A leucine in a loop of mL53, a protein of the large mitochondrial ribosomal subunit, offers an oily handhold to the nanobody studied here. The target comes from the frog group Hyloidea, and beside that loop lie a helix and a strand edge bearing acidic side chains. However plausible they look, the structures and binding effects that follow are all predictions, not measurements.

The target sequence: MAAAKGMNVVLKSVRSISVRLCPLRPNVQSTREFLEVINIKKIRTTNTNCKIDVDVRHDNSEPVVDILFGDGERLVIKSENVTCKEMLAKLSAVCSTKDQQAKEKK

The starting nanobody, numbered sequentially rather than by an antibody scheme: QVQLVESGGGLVQAGGSLRLSCVVSGSTISTNTMGWYRQAPGKQRELVAAIFSAGIPGYVDSVKGRFTISKDNAKKTVYLQMNSLKPEDTADYFCNLIQYGRGIRQVWGQGTQVTVSS

Co-folded model of the target and the binder:
Amino acid sequence: MAAAKGMNVVLKSVRSISVRLCPLRPNVQSTREFLEVINIKKIRTTNTNCKIDVDVRHDNSEPVVDILFGDGERLVIKSENVTCKEMLAKLSAVCSTKDQQAKEKK
Amino acid sequence: QVQLVESGGGLVQAGGSLRLSCVVSGSTISTNTMGWYRQAPGKQRELVAAIFSAGIPGYVDSVKGRFTISKDNAKKTVYLQMNSLKPEDTADYFCNLIQYGRGIRQVWGQGTQVTVSS
Repeated sequence: MAAAKGMNVVLKSVRSISVRLCPLRPNVQSTREFLEVINIKKIRTTNTNCKIDVDVRHDNSEPVVDILFGDGERLVIKSENVTCKEMLAKLSAVCSTKDQQAKEKK
Repeated sequence: QVQLVESGGGLVQAGGSLRLSCVVSGSTISTNTMGWYRQAPGKQRELVAAIFSAGIPGYVDSVKGRFTISKDNAKKTVYLQMNSLKPEDTADYFCNLIQYGRGIRQVWGQGTQVTVSS
């Protein structure tokens, strides 16, 4: 994805990312794009312990991106009407806040 | 013309393993989503696994931990490694290519039969 090439997402504070989608449902393109971006080597190496799990469905259910952070908080995105860029921006913002909080707490 | 040809099916005892292959001609697979479906006698065709354009796999719950989907973009081949096979895995297995263009287009293979005996 050309628009996501320059995205600098750091997954340090993320424990896991679970994605559920139906590959044949319309409106899953942004969720597929999100999966591609977070699996780019540059991003994956920011946290090699981050689990990425993909649950594929055939029941026409809505796509969901479920992000569990190391501090126990979760970010759940019903991604049907959310662009990949918006999802990455939100993830990056939350990660930056938590990384900064961890530095200040030391 | 896009064509998909499955192979690797056969008869295997429960607990055994099989590796299915799906060779694609007439298209690349690097930018498409590929899937494996299965259909048991008297049942509807059901999704088993998908592999997305960047090589990211996804599975249904019933096969997680036992099946692995993978691909080789250069060989235009998608694989399904099936381990710890159970009699309920007996089915005709179909490869599927999903093209996301001006709509969702699907191309199917002919299927390959997997029979798991007790």

The leucine is the target's L24, and the binder's CDR3 gathers around it. CDR2 lies against the target's helix (R32 to N39) and pairs with its strand (D53 to V56). Both chains can have a valine at position 56, so keep an eye on which is meant. Each mutant is built on the reference, the best design so far, and compared with it.

We begin with A50V, I56V, Y59R and R105S. The binder's A50 grazes target P23 and V56, I56 rests on L35, E36 and N39, Y59 pairs its backbone with target V54 and V56, and R105 has no steady partner. Introducing these swaps raises the predicted affinity, and the mutant becomes the reference.

R59 keeps the backbone pairing, adds a hydrogen bond to the target's V54 backbone and forms a salt bridge with D53. V50 packs on the residues that alanine only grazed, while the binder's V56 retains just N39, and L47 and F52 give up some packing. A positive charge beside an acidic strand is an appealing explanation, but the swaps arrive together and share the credit.

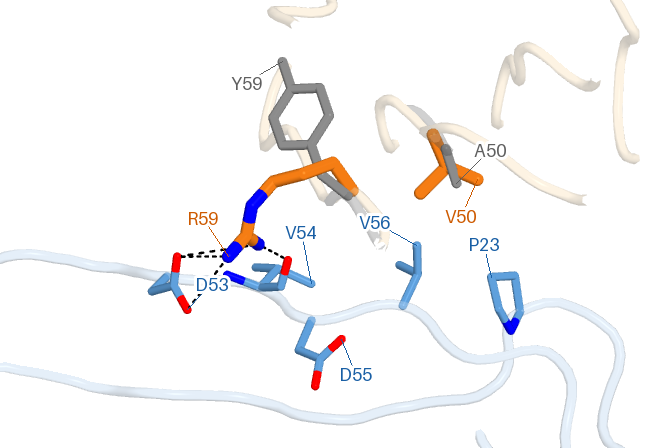
Y59R and A50V near target P23 and D53 to V56, with old side chains gray, new ones orange and target residues blue. In every panel, a dashed line is a polar contact in that particular model; the text follows the consensus of the predictions, so the two can differ.

Next comes F52M alone, replacing a binder ring that lies against target L21, R32 and L35. The swap greatly weakens predicted binding. Methionine touches L35 and V54 but misses L21 and R32, and R59 loses its extra hydrogen bond to the V54 backbone. A flexible chain probably cannot cover this patch as a broad, flat ring does.

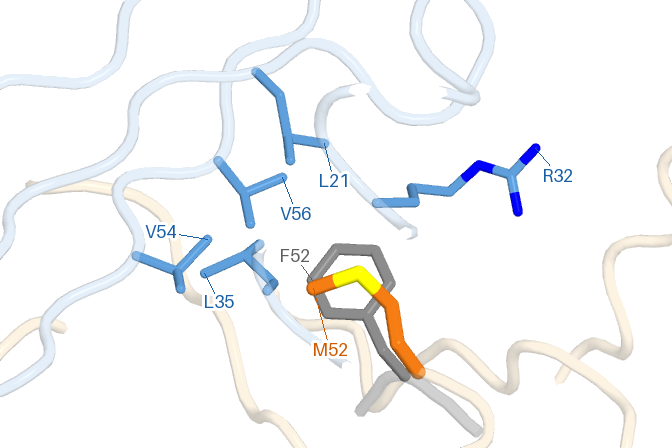
F52M among target L21, R32, L35, V54 and V56.

Now take A54D, V56A, P57V and Y100E. The binder's A54 rests on target E36, its V56 on N39, and P57 brushes V54; Y100 packs against R32 and hydrogen-bonds to the P23 backbone. With the reference as the baseline, these swaps sharply lower predicted affinity. No reliable pose emerges, so there are no new contacts to read. An aspartate beside E36 may be repelled, and losing the tyrosine ring could add to the cost.

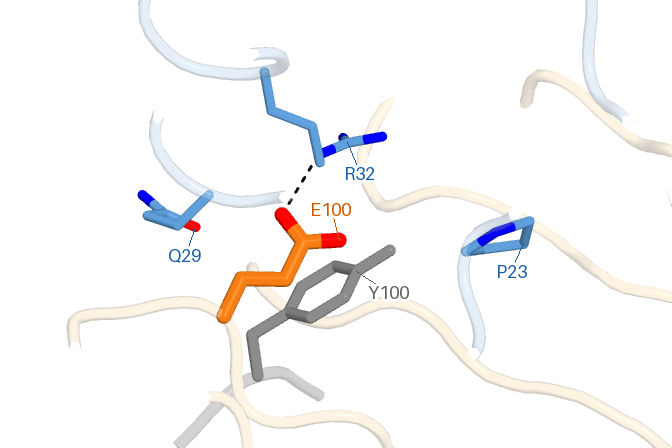
Y100E near target P23, Q29 and R32.

Another mutant combines F52V, P57D, G58R and I104V. F52 covers target L21, R32 and L35, P57 and G58 skim the strand, and I104 leans on L24. After these swaps, the binder is expected to bind far more loosely, and the model cannot place it with confidence. Valine is probably too short to do the ring's job, although the charges added beside the strand may also matter.

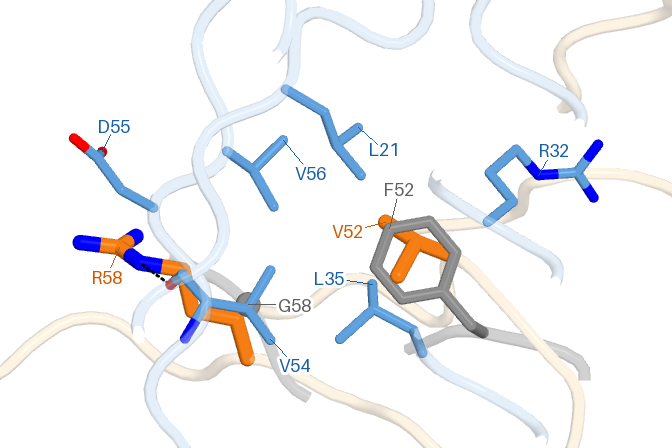
F52V and G58R near target L21, R32, L35 and V54 to V56.

Consider S53G, P57L, Y100V and I104D. The binder's S53 hydrogen-bonds to target E36, P57 lightly touches V54, Y100 engages P23 and R32, and I104 sits on L24. Set against the reference, this mutant is predicted to bind more weakly.

G53 reaches E36 through its backbone, and L57 stays marginal. D104 leaves L24 to touch Q29 and form a salt bridge with R32, while V100 finds no steady partner. The binder's Y37 and R45 gain contacts, but L47 and V50 lose P23. The new contacts, salt bridge included, apparently fail to repay the lost packing.

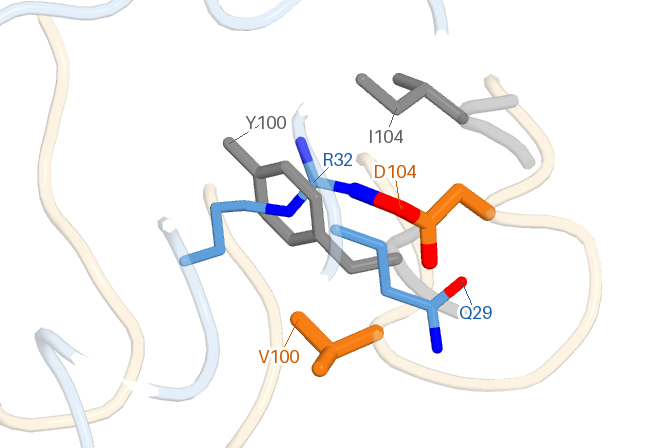
I104D and Y100V near target Q29 and R32, with the old binder laid onto the new pose.

Q99R changes a CDR3 residue that has no steady contact with the target. Introducing it raises the predicted affinity, so R99 joins the reference. Arginine makes no steady contact either, which leaves the gain unexplained by the interface. An effect on the loop's shape or on long-range electrostatics is possible.

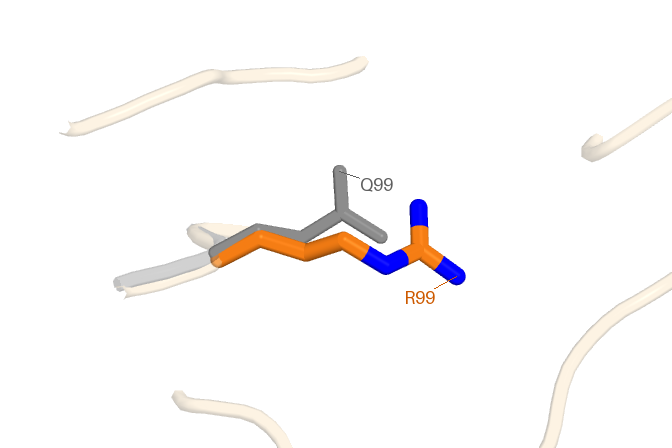
Q99R, with no target residue close enough to be drawn.

A54G removes the binder methyl group that rests on target E36. It improves predicted binding and is carried forward. Glycine only brushes E36 and N39, so added contact is an unlikely cause. Extra room or backbone freedom may let CDR2 settle more comfortably against the helix.

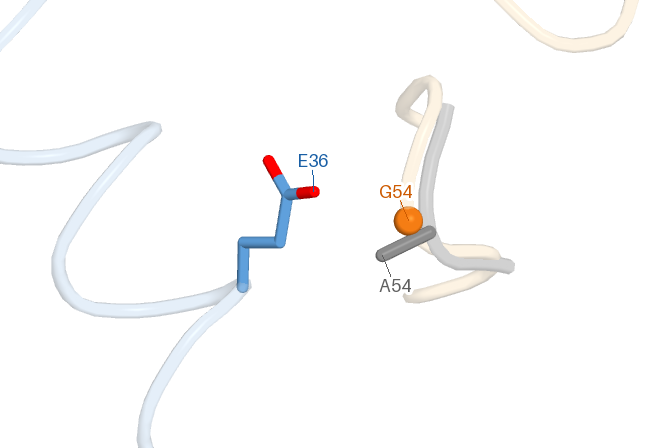
A54G beside target E36.

We turn to F52V, P57G, G58S and R59F. In the current reference, F52 touches target V56 as well as L21, R32 and L35, and R59 forms salt bridges with both D53 and D55. P57 and G58 still skim the strand. Relative to that baseline, the swaps cause a steep fall in predicted affinity. No dependable pose is found, plausibly because the ring and the positive charge disappear together.

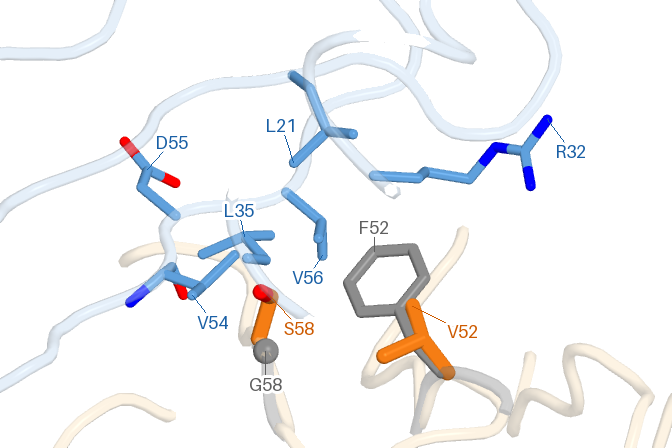
F52V and G58S near target L21, R32, L35 and V54 to V56, with the mutant laid onto the earlier design's pose.

The next mutant carries G54S, R59N, I104N and Q106N. The binder's G54 barely meets the helix, R59 bridges target D53 and D55, and I104 and Q106 both lie on L24. After these swaps, the model suggests much looser binding.

The pose shifts. S54 gains hydrogen bonds to E36, but N59 keeps only the backbone pairing, neither CDR3 asparagine holds L24, and Y100 loses its bond to P23. New hydrogen bonds at the helix seem a poor trade for losses at both strand and loop.

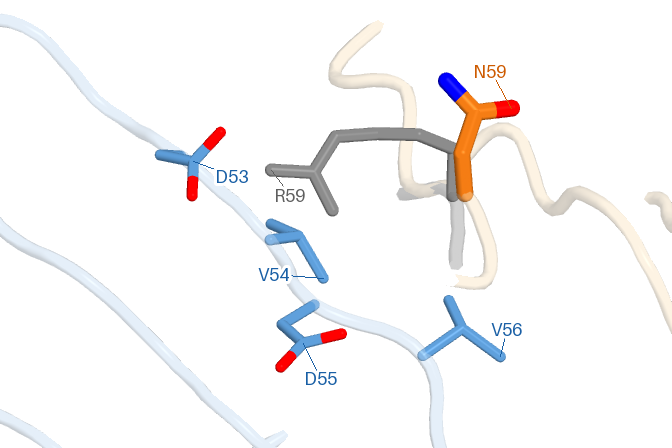
R59N beside target D53 to V56.

Now try P57K, R59K, I98R and Y100L. P57 grazes target V54, R59 pairs with the strand's aspartates, I98 packs on L24, and Y100 holds P23 and R32. Of mutant and reference, the mutant is predicted to bind far more weakly.

In the shifted pose, K57 remains marginal and K59 pairs backbones without a salt bridge, despite its charge. R98 ends up near the target's R32, where repulsion is likely, and L100 moves to M1 and E36. F52 also loses L21. With so much rearranged, we cannot tell whether lysine alone could stand in for arginine.

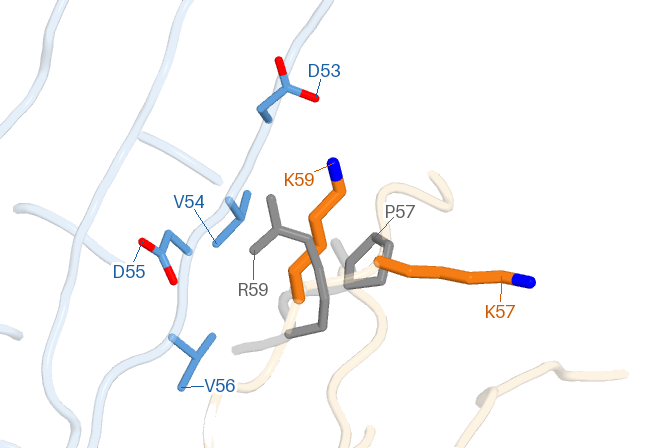
R59K and P57K beside target D53 to V56.

F52Y adds just a hydroxyl to the ring that sits on target L21, R32, L35 and V56. Introducing it lowers the predicted affinity by a wide margin. Tyrosine keeps L21, R32 and L35 but loses target V56, and the binder's D61 comes close to the like-charged D55. This largely nonpolar patch may have neither room nor a partner for the hydroxyl. Together with F52M, the result suggests that being aromatic or hydrophobic is not enough here.

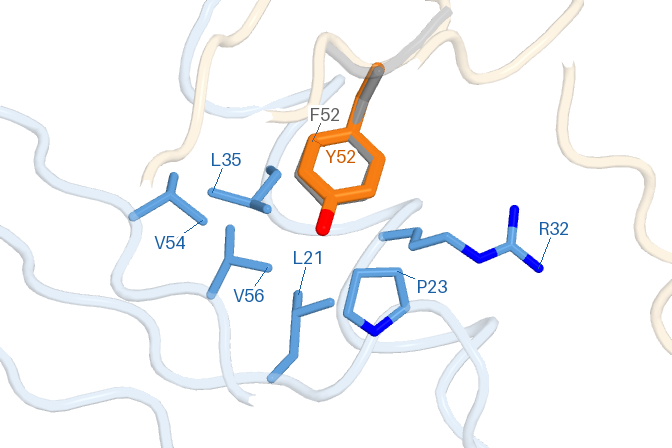
F52Y among target L21, P23, R32, L35, V54 and V56.

F52L, G54E, R59H and I104F come as a set. F52 fills the patch around target L21 and L35, G54 lies near E36, R59 bridges D53 and D55, and I104 touches L24. The set severely weakens predicted binding, leaving no trustworthy pose. Leucine lacks the ring, glutamate would bring negative charge toward E36, and histidine is mostly uncharged at neutral pH. Any of these could contribute.

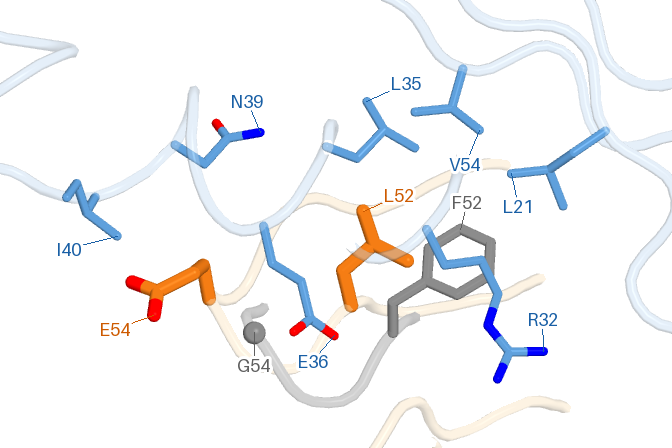
F52L and G54E near target L21, R32, L35, E36, N39, I40 and V54.

R59L changes only the binder residue that bridges target D53 and D55 and pairs with the strand's backbone. With the reference as the baseline, it greatly lowers predicted affinity. Leucine preserves the backbone pairing but loses the salt bridges and the extra hydrogen bond to V54, while the binder's K64 picks up a contact with D55. This single swap points to the arginine side chain itself, whose long reach and charged tip suit the acidic strand.

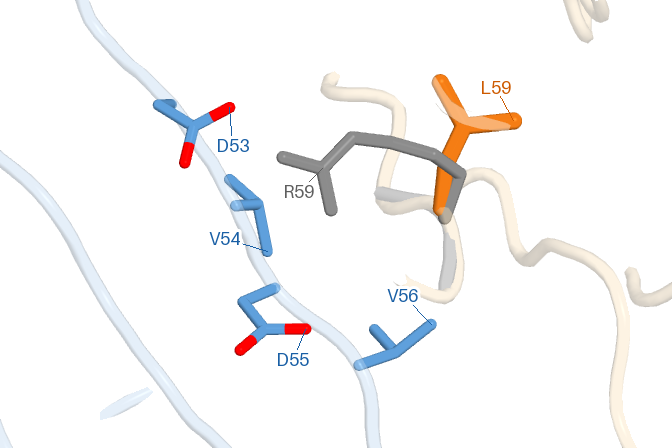
R59L beside target D53 to V56.

V56F enlarges the binder's valine, which in the reference packs on target L35 and N39. After this swap, the binder is expected to hold on much more loosely. The ring keeps N39 but trades L35 for I52 and V54, and R59 loses its extra hydrogen bond to the V54 backbone. Bulk between helix and strand probably disturbs the neighboring fit.

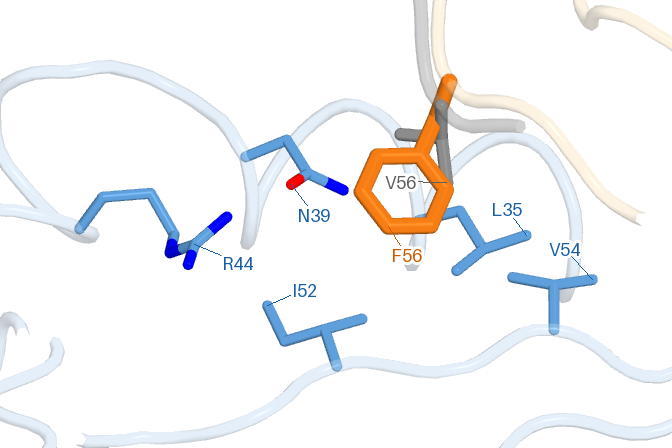
V56F among target L35, N39, R44, I52 and V54.

Q106N shortens by one methylene a binder side chain that rests on target L24. Compared with the reference, the mutant has weaker predicted binding. Asparagine carries the same amide but scarcely reaches L24, so length seems to be what counts. Even a polar residue can pack against leucine with its carbon stem.

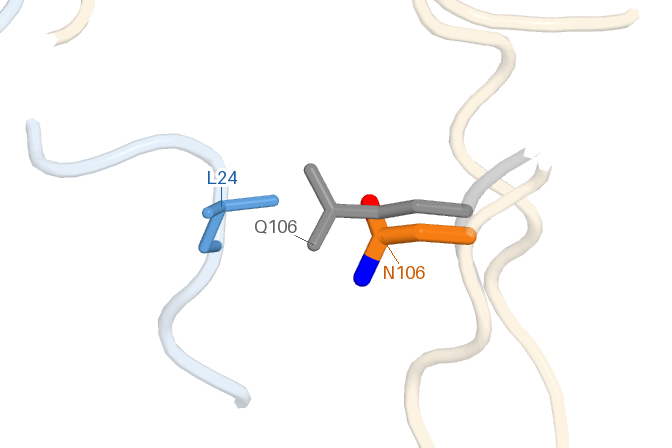
Q106N beside target L24.

I98N replaces another of the binder's partners for L24. Introducing it lowers the predicted affinity drastically, and no convincing pose remains. Asparagine is not far from isoleucine in size but is much more polar, which suggests that this position needs a hydrophobic surface against the leucine.

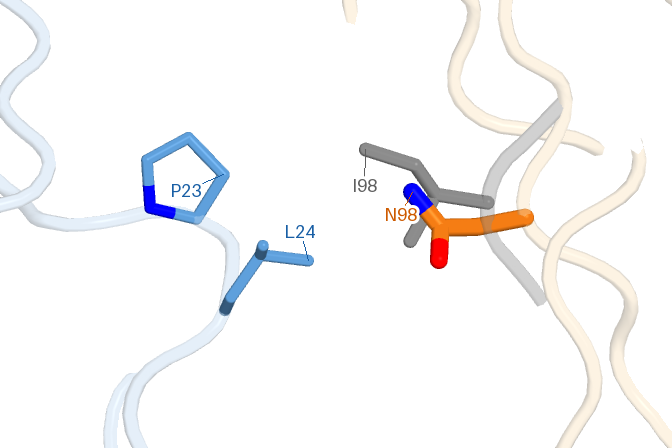
I98N near target P23 and L24, with the mutant laid onto the earlier design's pose.

Take V50L, F52V, S53D and I98T together. The binder's V50 packs on target P23, F52 on the patch around L21 and L35, and I98 on L24, while S53 now only grazes E36. These swaps greatly weaken predicted binding, and the complex cannot be modelled with confidence. They alter two positions already sensitive to single swaps and put an acid near E36, so we learn little about V50L itself.

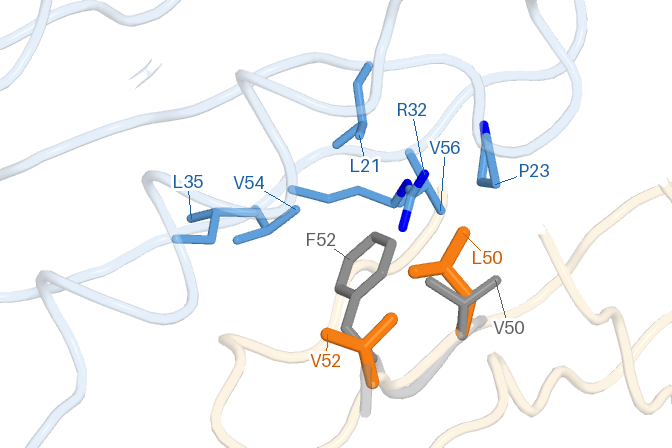
F52V and V50L near target L21, P23, R32, L35, V54 and V56, with the mutant laid onto the earlier design's pose.

I104W puts a large ring system where the binder's isoleucine touches target L24. Against the reference, it lowers predicted affinity substantially. Tryptophan still packs on L24, so the contacts do not account for the loss. Its bulk may be hard to accommodate within CDR3.

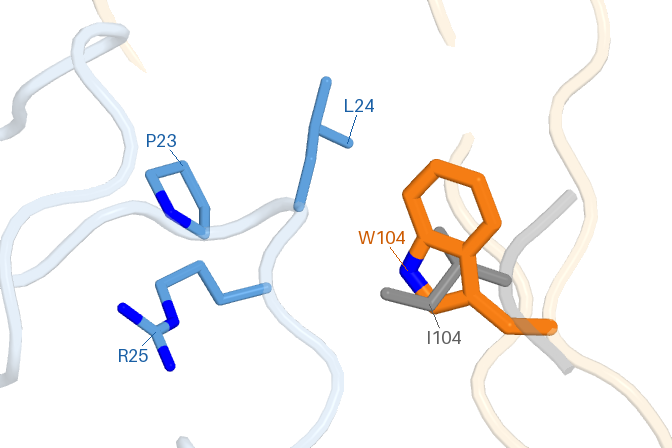
I104W beside target P23, L24 and R25.

Now consider V50S, P57G, Y100W and I104M. V50 sits on target P23, P57 skims V54, Y100 engages P23 and R32, and I104 rests on L24. After these swaps, the binder is predicted to bind about as before, and the reference stays unchanged.

S50 and G57 make only glancing contact. W100 keeps R32 but loses P23, and M104 still packs on L24. Meanwhile F52 and I98 gain contact with P23, perhaps making up for what positions 50 and 100 surrender. In this combination, at least, a different aromatic at 100 and a slender hydrophobic chain at 104 are tolerated.

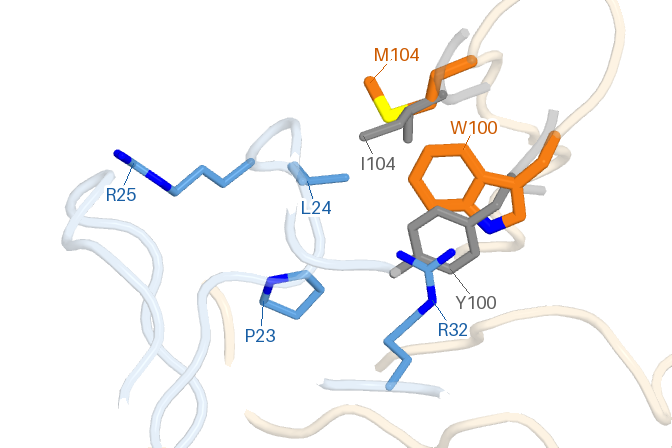
Y100W and I104M near target P23, L24, R25 and R32.

The best design overall is the reference reached with A54G, which also carries A50V, I56V, Y59R, Q99R and R105S. It is predicted to bind far better than the starting nanobody, and its interface is modelled with confidence.

Its sequence: QVQLVESGGGLVQAGGSLRLSCVVSGSTISTNTMGWYRQAPGKQRELVAVIFSGGVPGRVDSVKGRFTISKDNAKKTVYLQMNSLKPEDTADYFCNLIRYGRGISQVWGQGTQVTVSS

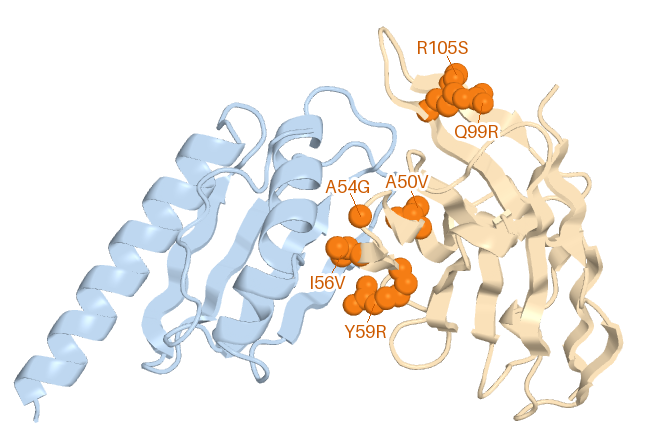
The whole final complex, with the target pale blue, the binder pale orange and side chains that differ from the start as orange spheres.

So what does this target want from a binder? The predictions favor phenylalanine at binder position 52, against target L21, R32, L35 and V56, over even methionine or tyrosine. Along the strand, they favor backbone pairing reinforced by the binder's R59, which reaches D53 and D55, with K64 also meeting D53. Around target L24, they favor hydrophobic isoleucine at 98, a moderately sized nonpolar residue at 104 and the reach of glutamine at 106. The binder's L47 and V50 cover P23, and an aromatic at 100 lies against R32.

Near the helix, the predictions prefer compact binder residues, glycine at 54 and valine at 56. They also prefer arginine at 99, for reasons the contacts do not reveal. They argue against large rings at 56 or 104, shorter polar residues around L24 and removing the charge at 59. Acids near target E36 also look unwise, though they appear only alongside other swaps.